User: The target is a SnoaL-like domain-containing protein from Xylariales fungi, or possibly one domain of it, and the binder is a nanobody.

Target sequence: MSTMTTSTLLHDRLDSLYEVWQSLSPGSSSEDFKAFADFFSQDCTAWLLSMREHETPSIGRSGVIEGIQTAIQDSQIKARRVLKRFTDVTGSTISCEMQNSLTVHGKPLDPLYETAVVAFNDQGFITDFKLYSCRSAIVAIIQDVTGVGPYERHNECHKL

Starting nanobody: QVQLVESGGGLVQAEGSLRLSCLVSGDLFGLFSLGWYRQAPGKQREFVARIFSSGYTIYADSVRGRFTISKDNSKKTLYLQMGSLQPEDTAVYYCRLGIRSGYWGQGTQVTVSS

The two are predicted to dock like this:
Amino acid sequence: MSTMTTSTLLHDRLDSLYEVWQSLSPGSSSEDFKAFADFFSQDCTAWLLSMREHETPSIGRSGVIEGIQTAIQDSQIKARRVLKRFTDVTGSTISCEMQNSLTVHGKPLDPLYETAVVAFNDQGFITDFKLYSCRSAIVAIIQDVTGVGPYERHNECHKL
Amino acid sequence: QVQLVESGGGLVQAEGSLRLSCLVSGDLFGLFSLGWYRQAPGKQREFVARIFSSGYTIYADSVRGRFTISKDNSKKTLYLQMGSLQPEDTAVYYCRLGIRSGYWGQGTQVTVSS
Repeated sequence: MSTMTTSTLLHDRLDSLYEVWQSLSPGSSSEDFKAFADFFSQDCTAWLLSMREHETPSIGRSGVIEGIQTAIQDSQIKARRVLKRFTDVTGSTISCEMQNSLTVHGKPLDPLYETAVVAFNDQGFITDFKLYSCRSAIVAIIQDVTGVGPYERHNECHKL
Repeated sequence: QVQLVESGGGLVQAEGSLRLSCLVSGDLFGLFSLGWYRQAPGKQREFVARIFSSGYTIYADSVRGRFTISKDNSKKTLYLQMGSLQPEDTAVYYCRLGIRSGYWGQGTQVTVSS
């Protein structure tokens, strides 16, 4: 009798991906970013900055390397707590709900609730990675730090 | 079915070295990451090091630069080379299959004397 299911393996691989993600910083080496991308198939599709209508996904391992490098410049995962885990009926797609603590351009953001939906091939590589979160708090922090963003500014002169 | 068996623990003097081994039975060795954890008396079990299937490694800050995790896929064996050992490294050391699985070894005692 098997002591390990496909579901257990796939959730463990997703947790492993996040363990690597949590180890990444702007100073990480190309080898470190490659270790993140090694979880993905050659022809994968990944939405690492959440599913946004104006965002394009990372395509393939090289796209994932570039995508994770970009994501890490804006934010780092300081803590991750998995709230729930789900596996689809075929056993090849999983999801998890997470309560994360981030640093966004040096500012803390805690909590941030996110959901990852992840599909795997028969070899256990990620073929599709979709991150879902409400990015409004992240975007607001980025705008406060950089001065660039979509929200109205609190201290515009005409409002005085 | 998976069994993990640690060996190589013992008594060693401070600044000494020790190599732990973990034999992983079954066909899951290459599929999961493999990790070392430790538990000192009266403390919670803590992470020490992990090696991923790709060969990438991560370490707890307390052991970085002193410990080296490695594996031999042909022997289905996980290793922990421990150097510059200090009394605070005294603990029972456990190997683990994956991050969230319940597959642990029985542990091997490491005692570092001053």

Where is the site?

Reply: It is mostly helical, including target L9, D12, D15, S16, E19, V20, D32, A35 and F39, with R85 on a strand. Numbering is sequential along each chain, not by an antibody scheme. All structures and binding effects here are a model's predictions, not measurements. Each round makes replacements in the template, the best nanobody so far.

User: What do Y56D and G98N do in round 1?

Reply: The variant is expected to be a much weaker binder, with no reliable pose. In the template, CDR2's Y56 lies against target V20, D32 and A35 and hydrogen-bonds to D32, while CDR3's G98 grazes target D12. Aspartate may repel D32 and asparagine may crowd the loop, but their effects can't be separated.

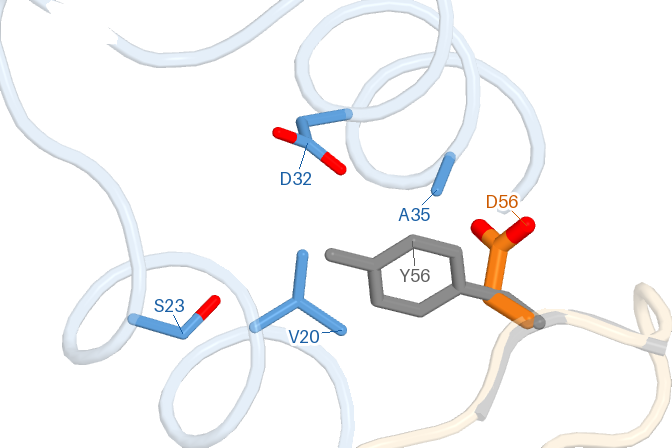
Y56D overlaid on the earlier pose near target V20, D32 and A35, with the old side chain gray, the new one orange and target residues blue. Here and below, any dashes link polar atoms that lie close in one sampled model; the text goes by what most predictions agree on, which may be fewer bonds.

User: Round 2 pairs F32W with Y56R. What happens?

Reply: The modelled interaction gets far weaker, and the placement is uncertain. CDR1's F32 normally rests on target M4, L9 and D12, where tryptophan may be too bulky. Arginine could in principle pair with target D32, but gives up the ring that covers V20 and A35.

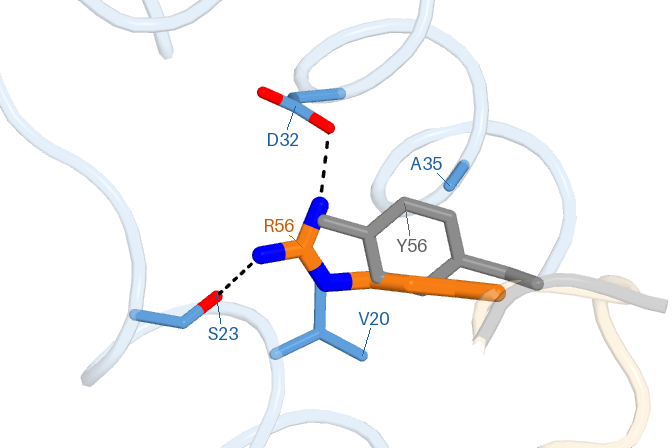
Y56R near target V20, D32 and A35.

User: How about S101T and Y103S in round 3?

Reply: This is a better predicted binder and becomes the template. In CDR3, position 101 trades a light touch on target M4 for one on T8, staying near D12, and position 103 loses its packing on M4. Binder F32 also shifts from M4 to T8, and binder R100 loses a backbone hydrogen bond to D12. These contacts don't clearly explain the gain.

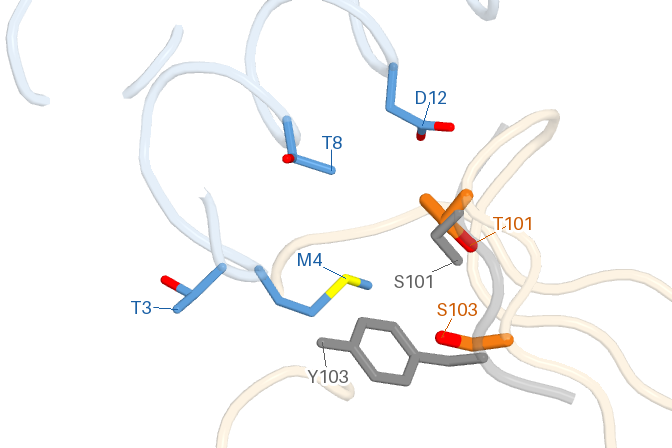
S101T and Y103S near target M4, T8 and D12.

User: And G98E with I99L in round 4?

Reply: They are expected to reduce affinity sharply, leaving no dependable pose. Binder I99 sits against target D15, S16 and E19, its backbone bonded to D12. Leucine's different branching could disturb that fit, or glutamate could bring unwelcome bulk and negative charge beside D12.

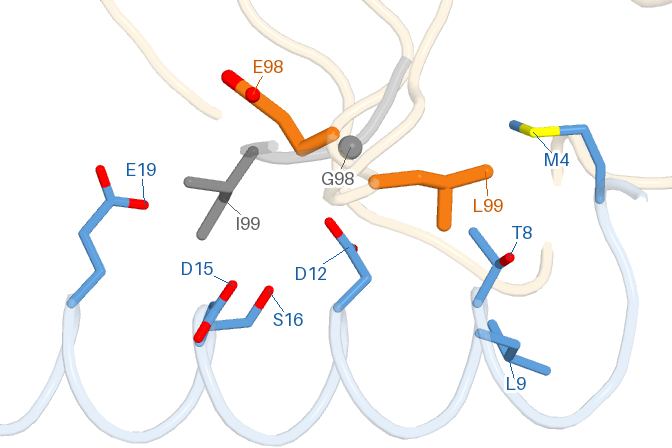
G98E and I99L overlaid on the earlier pose near target D12, D15, S16 and E19.

User: What does R100S do in round 5?

Reply: It is expected to enhance affinity, so it is carried forward. CDR3's R100 forms a salt bridge with target D15, but also lies near the positive target R80 and R85, pressing against the latter. Serine hydrogen-bonds to D15 without that charge. Relieving the repulsion probably outweighs losing the salt bridge.

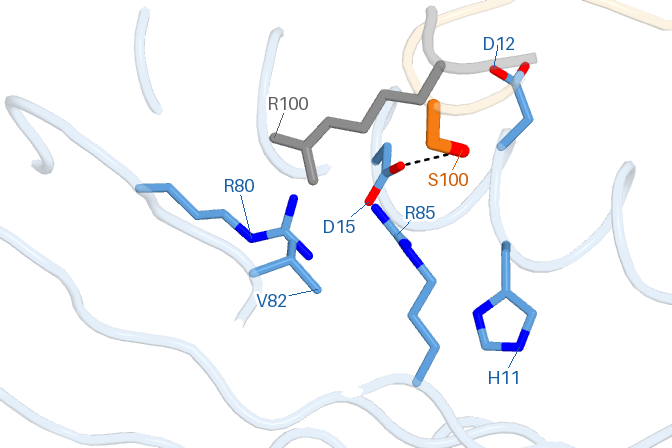
R100S near target D15, R80 and R85.

User: Round 6 tries Y56F and S100H. What is the result?

Reply: A much poorer predicted binder. F56 still contacts target V20, D32 and A35 but lacks the hydroxyl that bonds to D32. H100 leans on target H11, D12 and R85 and no longer bonds to D15. Losing both hydrogen bonds plausibly explains the drop.

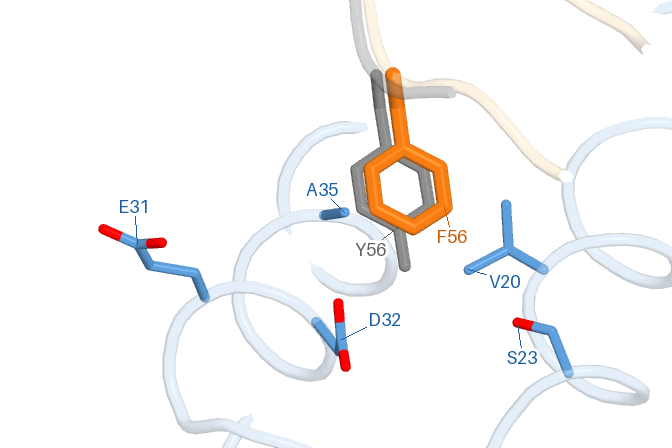
Y56F near target V20, D32 and A35.

User: What about R50N and G98N in round 7?

Reply: The modelled interaction gets much weaker, with no trustworthy pose. CDR2's R50 packs against target E19 and forms a salt bridge with it, which short, neutral asparagine cannot do. The other replacement again adds a side chain beside target D12, so either could be responsible.

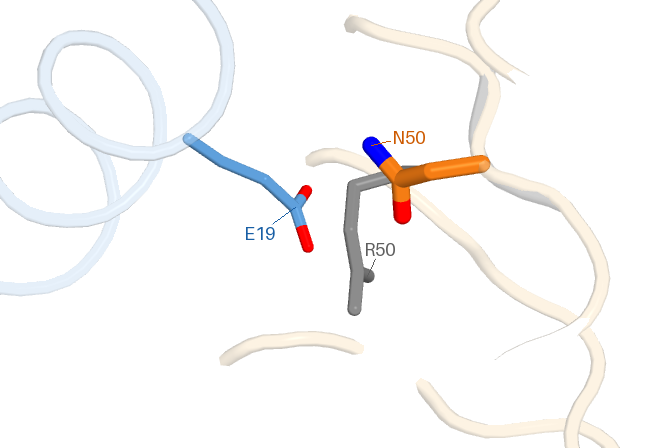
R50N overlaid on the earlier pose near target E19.

User: How do F32K and I58Q fare in round 8?

Reply: The variant is expected to be a weaker binder, and it docks differently. Binder F32 covers target T8, L9 and D12, whereas K32 only brushes E19. CDR2's I58 rests on target E19, whereas Q58 contacts A35 and bonds to its backbone. Making two hydrophobic residues polar may undermine the original arrangement.

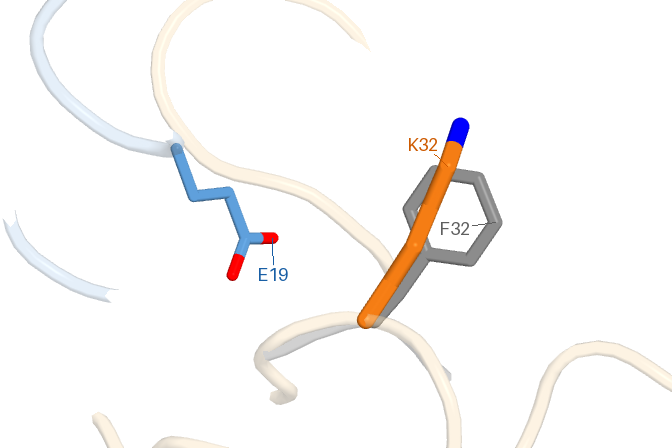
F32K near target E19, with the old binder overlaid on the new pose.

User: Round 9 brings L31M and S53A. What follows?

Reply: Predicted affinity is about the same, and the template stays. In CDR1, M31 keeps leucine's contact with target L9 and also reaches M1. In CDR2, A53 loses serine's faint contact with target R13. Binder S33 gains a backbone bond to target D12, but these changes apparently add up to little.

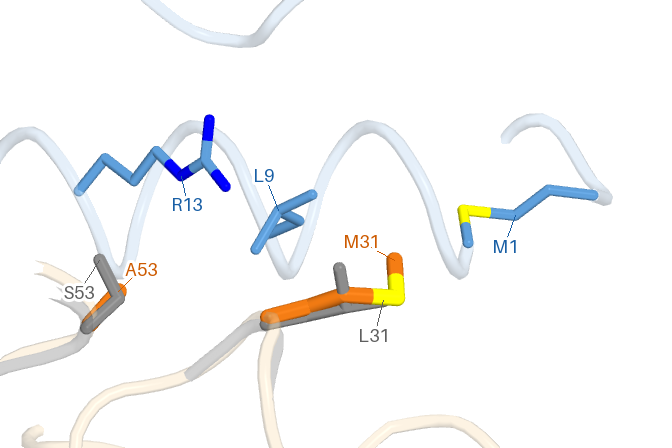
L31M and S53A near target M1, L9 and R13.

User: What does Y56F do alone in round 10?

Reply: It is expected to reduce affinity. The ring stays on target V20 and A35 but loses both packing and the hydrogen bond with D32. Since only the hydroxyl is removed, that group appears to matter. The larger drop in round 6 suggests S100H carries its own cost.

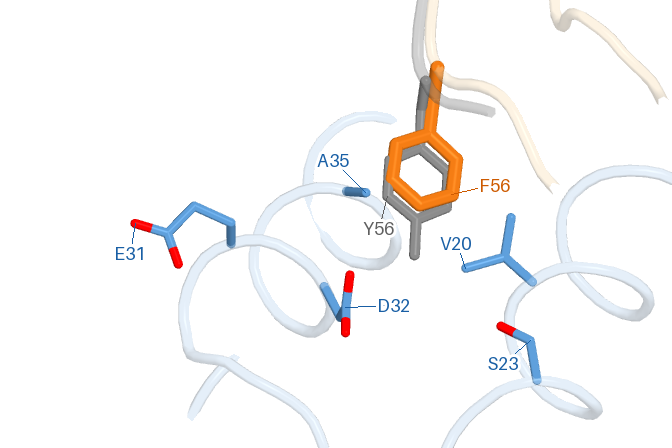
Y56F near target V20, D32 and A35.

User: And L31M with G98R in round 11?

Reply: This is a far poorer predicted binder, and its pose is unresolved. L31M, next to target L9, is tolerated in round 9, so suspicion falls on G98R. Although arginine complements target D12 in charge, this spot may need glycine's small size or backbone flexibility.

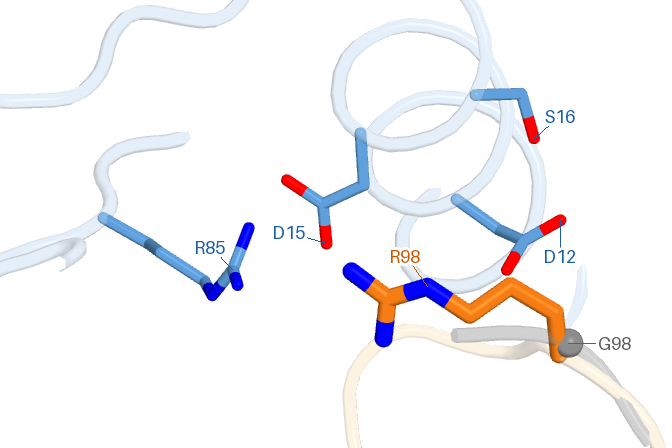
G98R overlaid on the earlier pose near target D12, D15 and S16.

User: What comes of L31N and R50Q in round 12?

Reply: A much weaker binder is expected, with no convincing placement. Asparagine puts a polar group where leucine meets hydrophobic target L9, and glutamine cannot keep the salt bridge to target E19. Both could contribute.

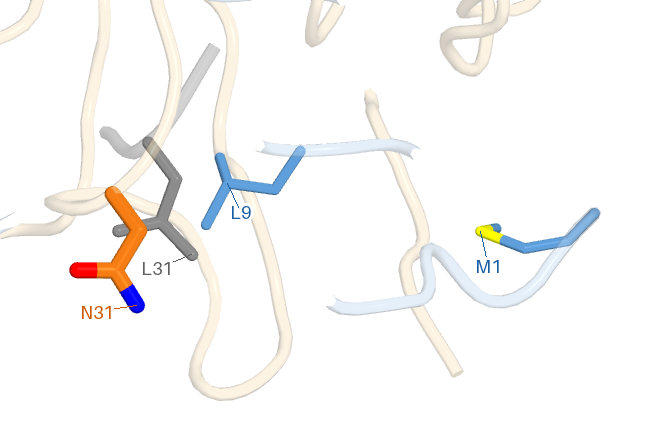
L31N near target M1 and L9.

User: Round 13 combines F52Y and Y56M. How does it go?

Reply: The modelled interaction gets weaker. CDR2's F52 touches target S16, E19, V20 and F39; tyrosine adds a hydrogen bond to E19 but loses F39. M56 keeps target V20 and A35 but loses D32. Binder R50 and I58 also stop packing against E19. New contacts, from binder L28 to target L9 and binder S33 to target D12, apparently don't compensate.

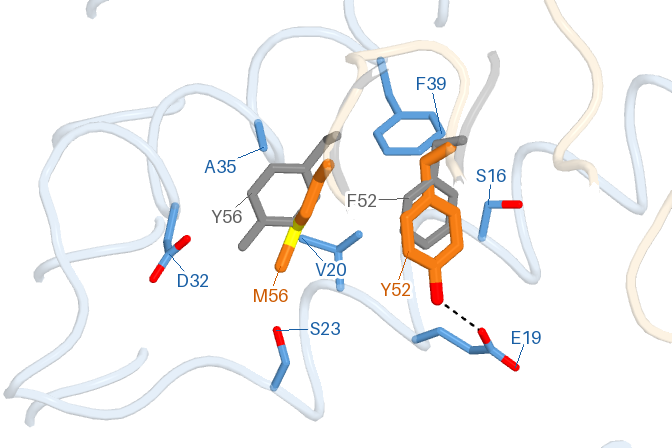
F52Y and Y56M near target E19, V20, D32 and F39.

User: What about L28F in round 14?

Reply: Predicted binding is essentially unchanged, so the template keeps leucine. CDR1's L28 skims target T5, while phenylalanine settles against M4. Extra packing at this edge of the site seems to offer little.

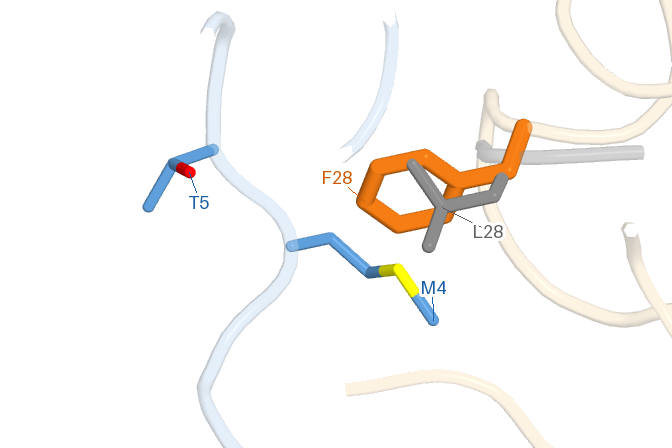
L28F near target M4 and T5.

User: How do I58L and S103Y do in round 15?

Reply: The variant is expected to be a stronger binder and becomes the template. L58 keeps isoleucine's contact with target E19 and also reaches S23. The restored Y103, like the serine, makes no consistent target contact. Binder S33 gains backbone and side-chain hydrogen bonds to target D12, and binder S100 gains one to target R85. Leucine's wider reach may help, but neither replacement is tested alone.

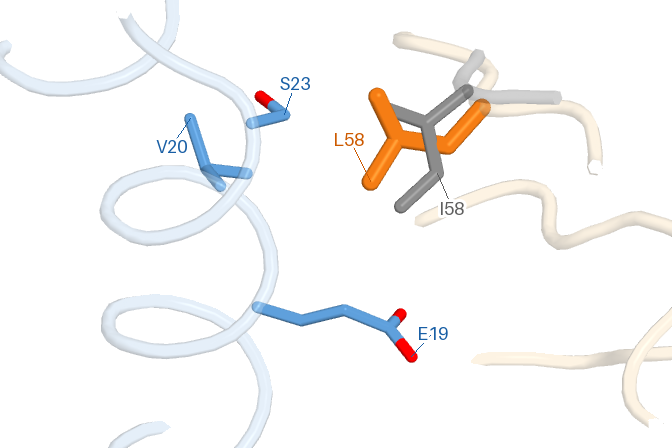
I58L near target E19, V20 and S23.

User: And L31F with F52V in round 16?

Reply: Together they make a poorer predicted binder. F31 stays on target L9 but lacks the backbone bond that L31 makes to target R13 in this template. V52 keeps target S16 and F39 but loses E19 and V20, and binder L58 slips off S23. Valine probably underfills the space the ring occupies, though L31F may share the cost.

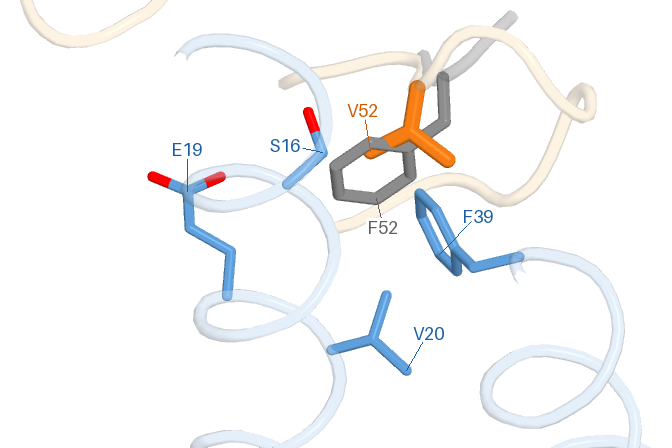
F52V near target S16, E19, V20 and F39.

User: Which design comes out best?

Reply: The template from round 15, which differs from the start by I58L, R100S and S101T. It is expected to be a much stronger binder than the start, and its interface is modelled with confidence.

Its sequence: QVQLVESGGGLVQAEGSLRLSCLVSGDLFGLFSLGWYRQAPGKQREFVARIFSSGYTLYADSVRGRFTISKDNSKKTLYLQMGSLQPEDTAVYYCRLGISTGYWGQGTQVTVSS

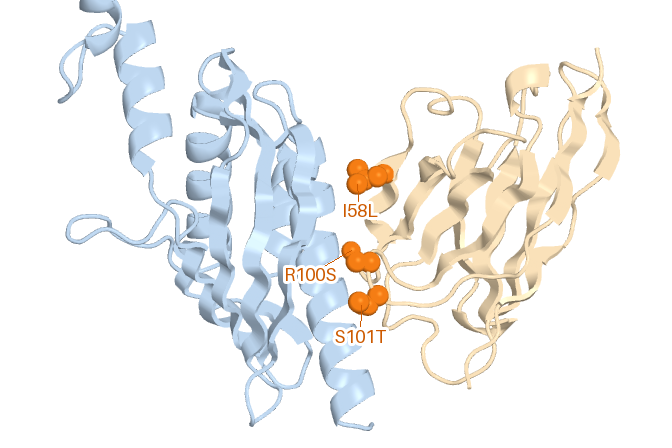
The final complex, with the target pale blue, the binder pale orange and side chains that differ from the start as orange spheres.

User: What does this target want from a binder?

Reply: In CDR2, the predictions favor R50 for its salt bridge to target E19, F52 to cover target S16, E19, V20 and F39, and L58 against target E19 and S23. Position 56 does best as tyrosine, with its ring on target V20 and A35 and its hydroxyl bonded to target D32.

In CDR1, they favor leucine or methionine at 31 beside target L9 and phenylalanine at 32 over target T8, L9 and D12, with binder S33 bonding to D12. In CDR3, they favor G98, I99 along target D15, S16 and E19, and a small polar residue at 100 that bonds to target D15 and R85.

They argue against positive charge or bulk at binder position 100 and against losing the Y56 hydroxyl. Adding a side chain at 98, removing the charge at 50 and making 31 or 32 polar also look unfavorable, though that evidence comes only from paired replacements.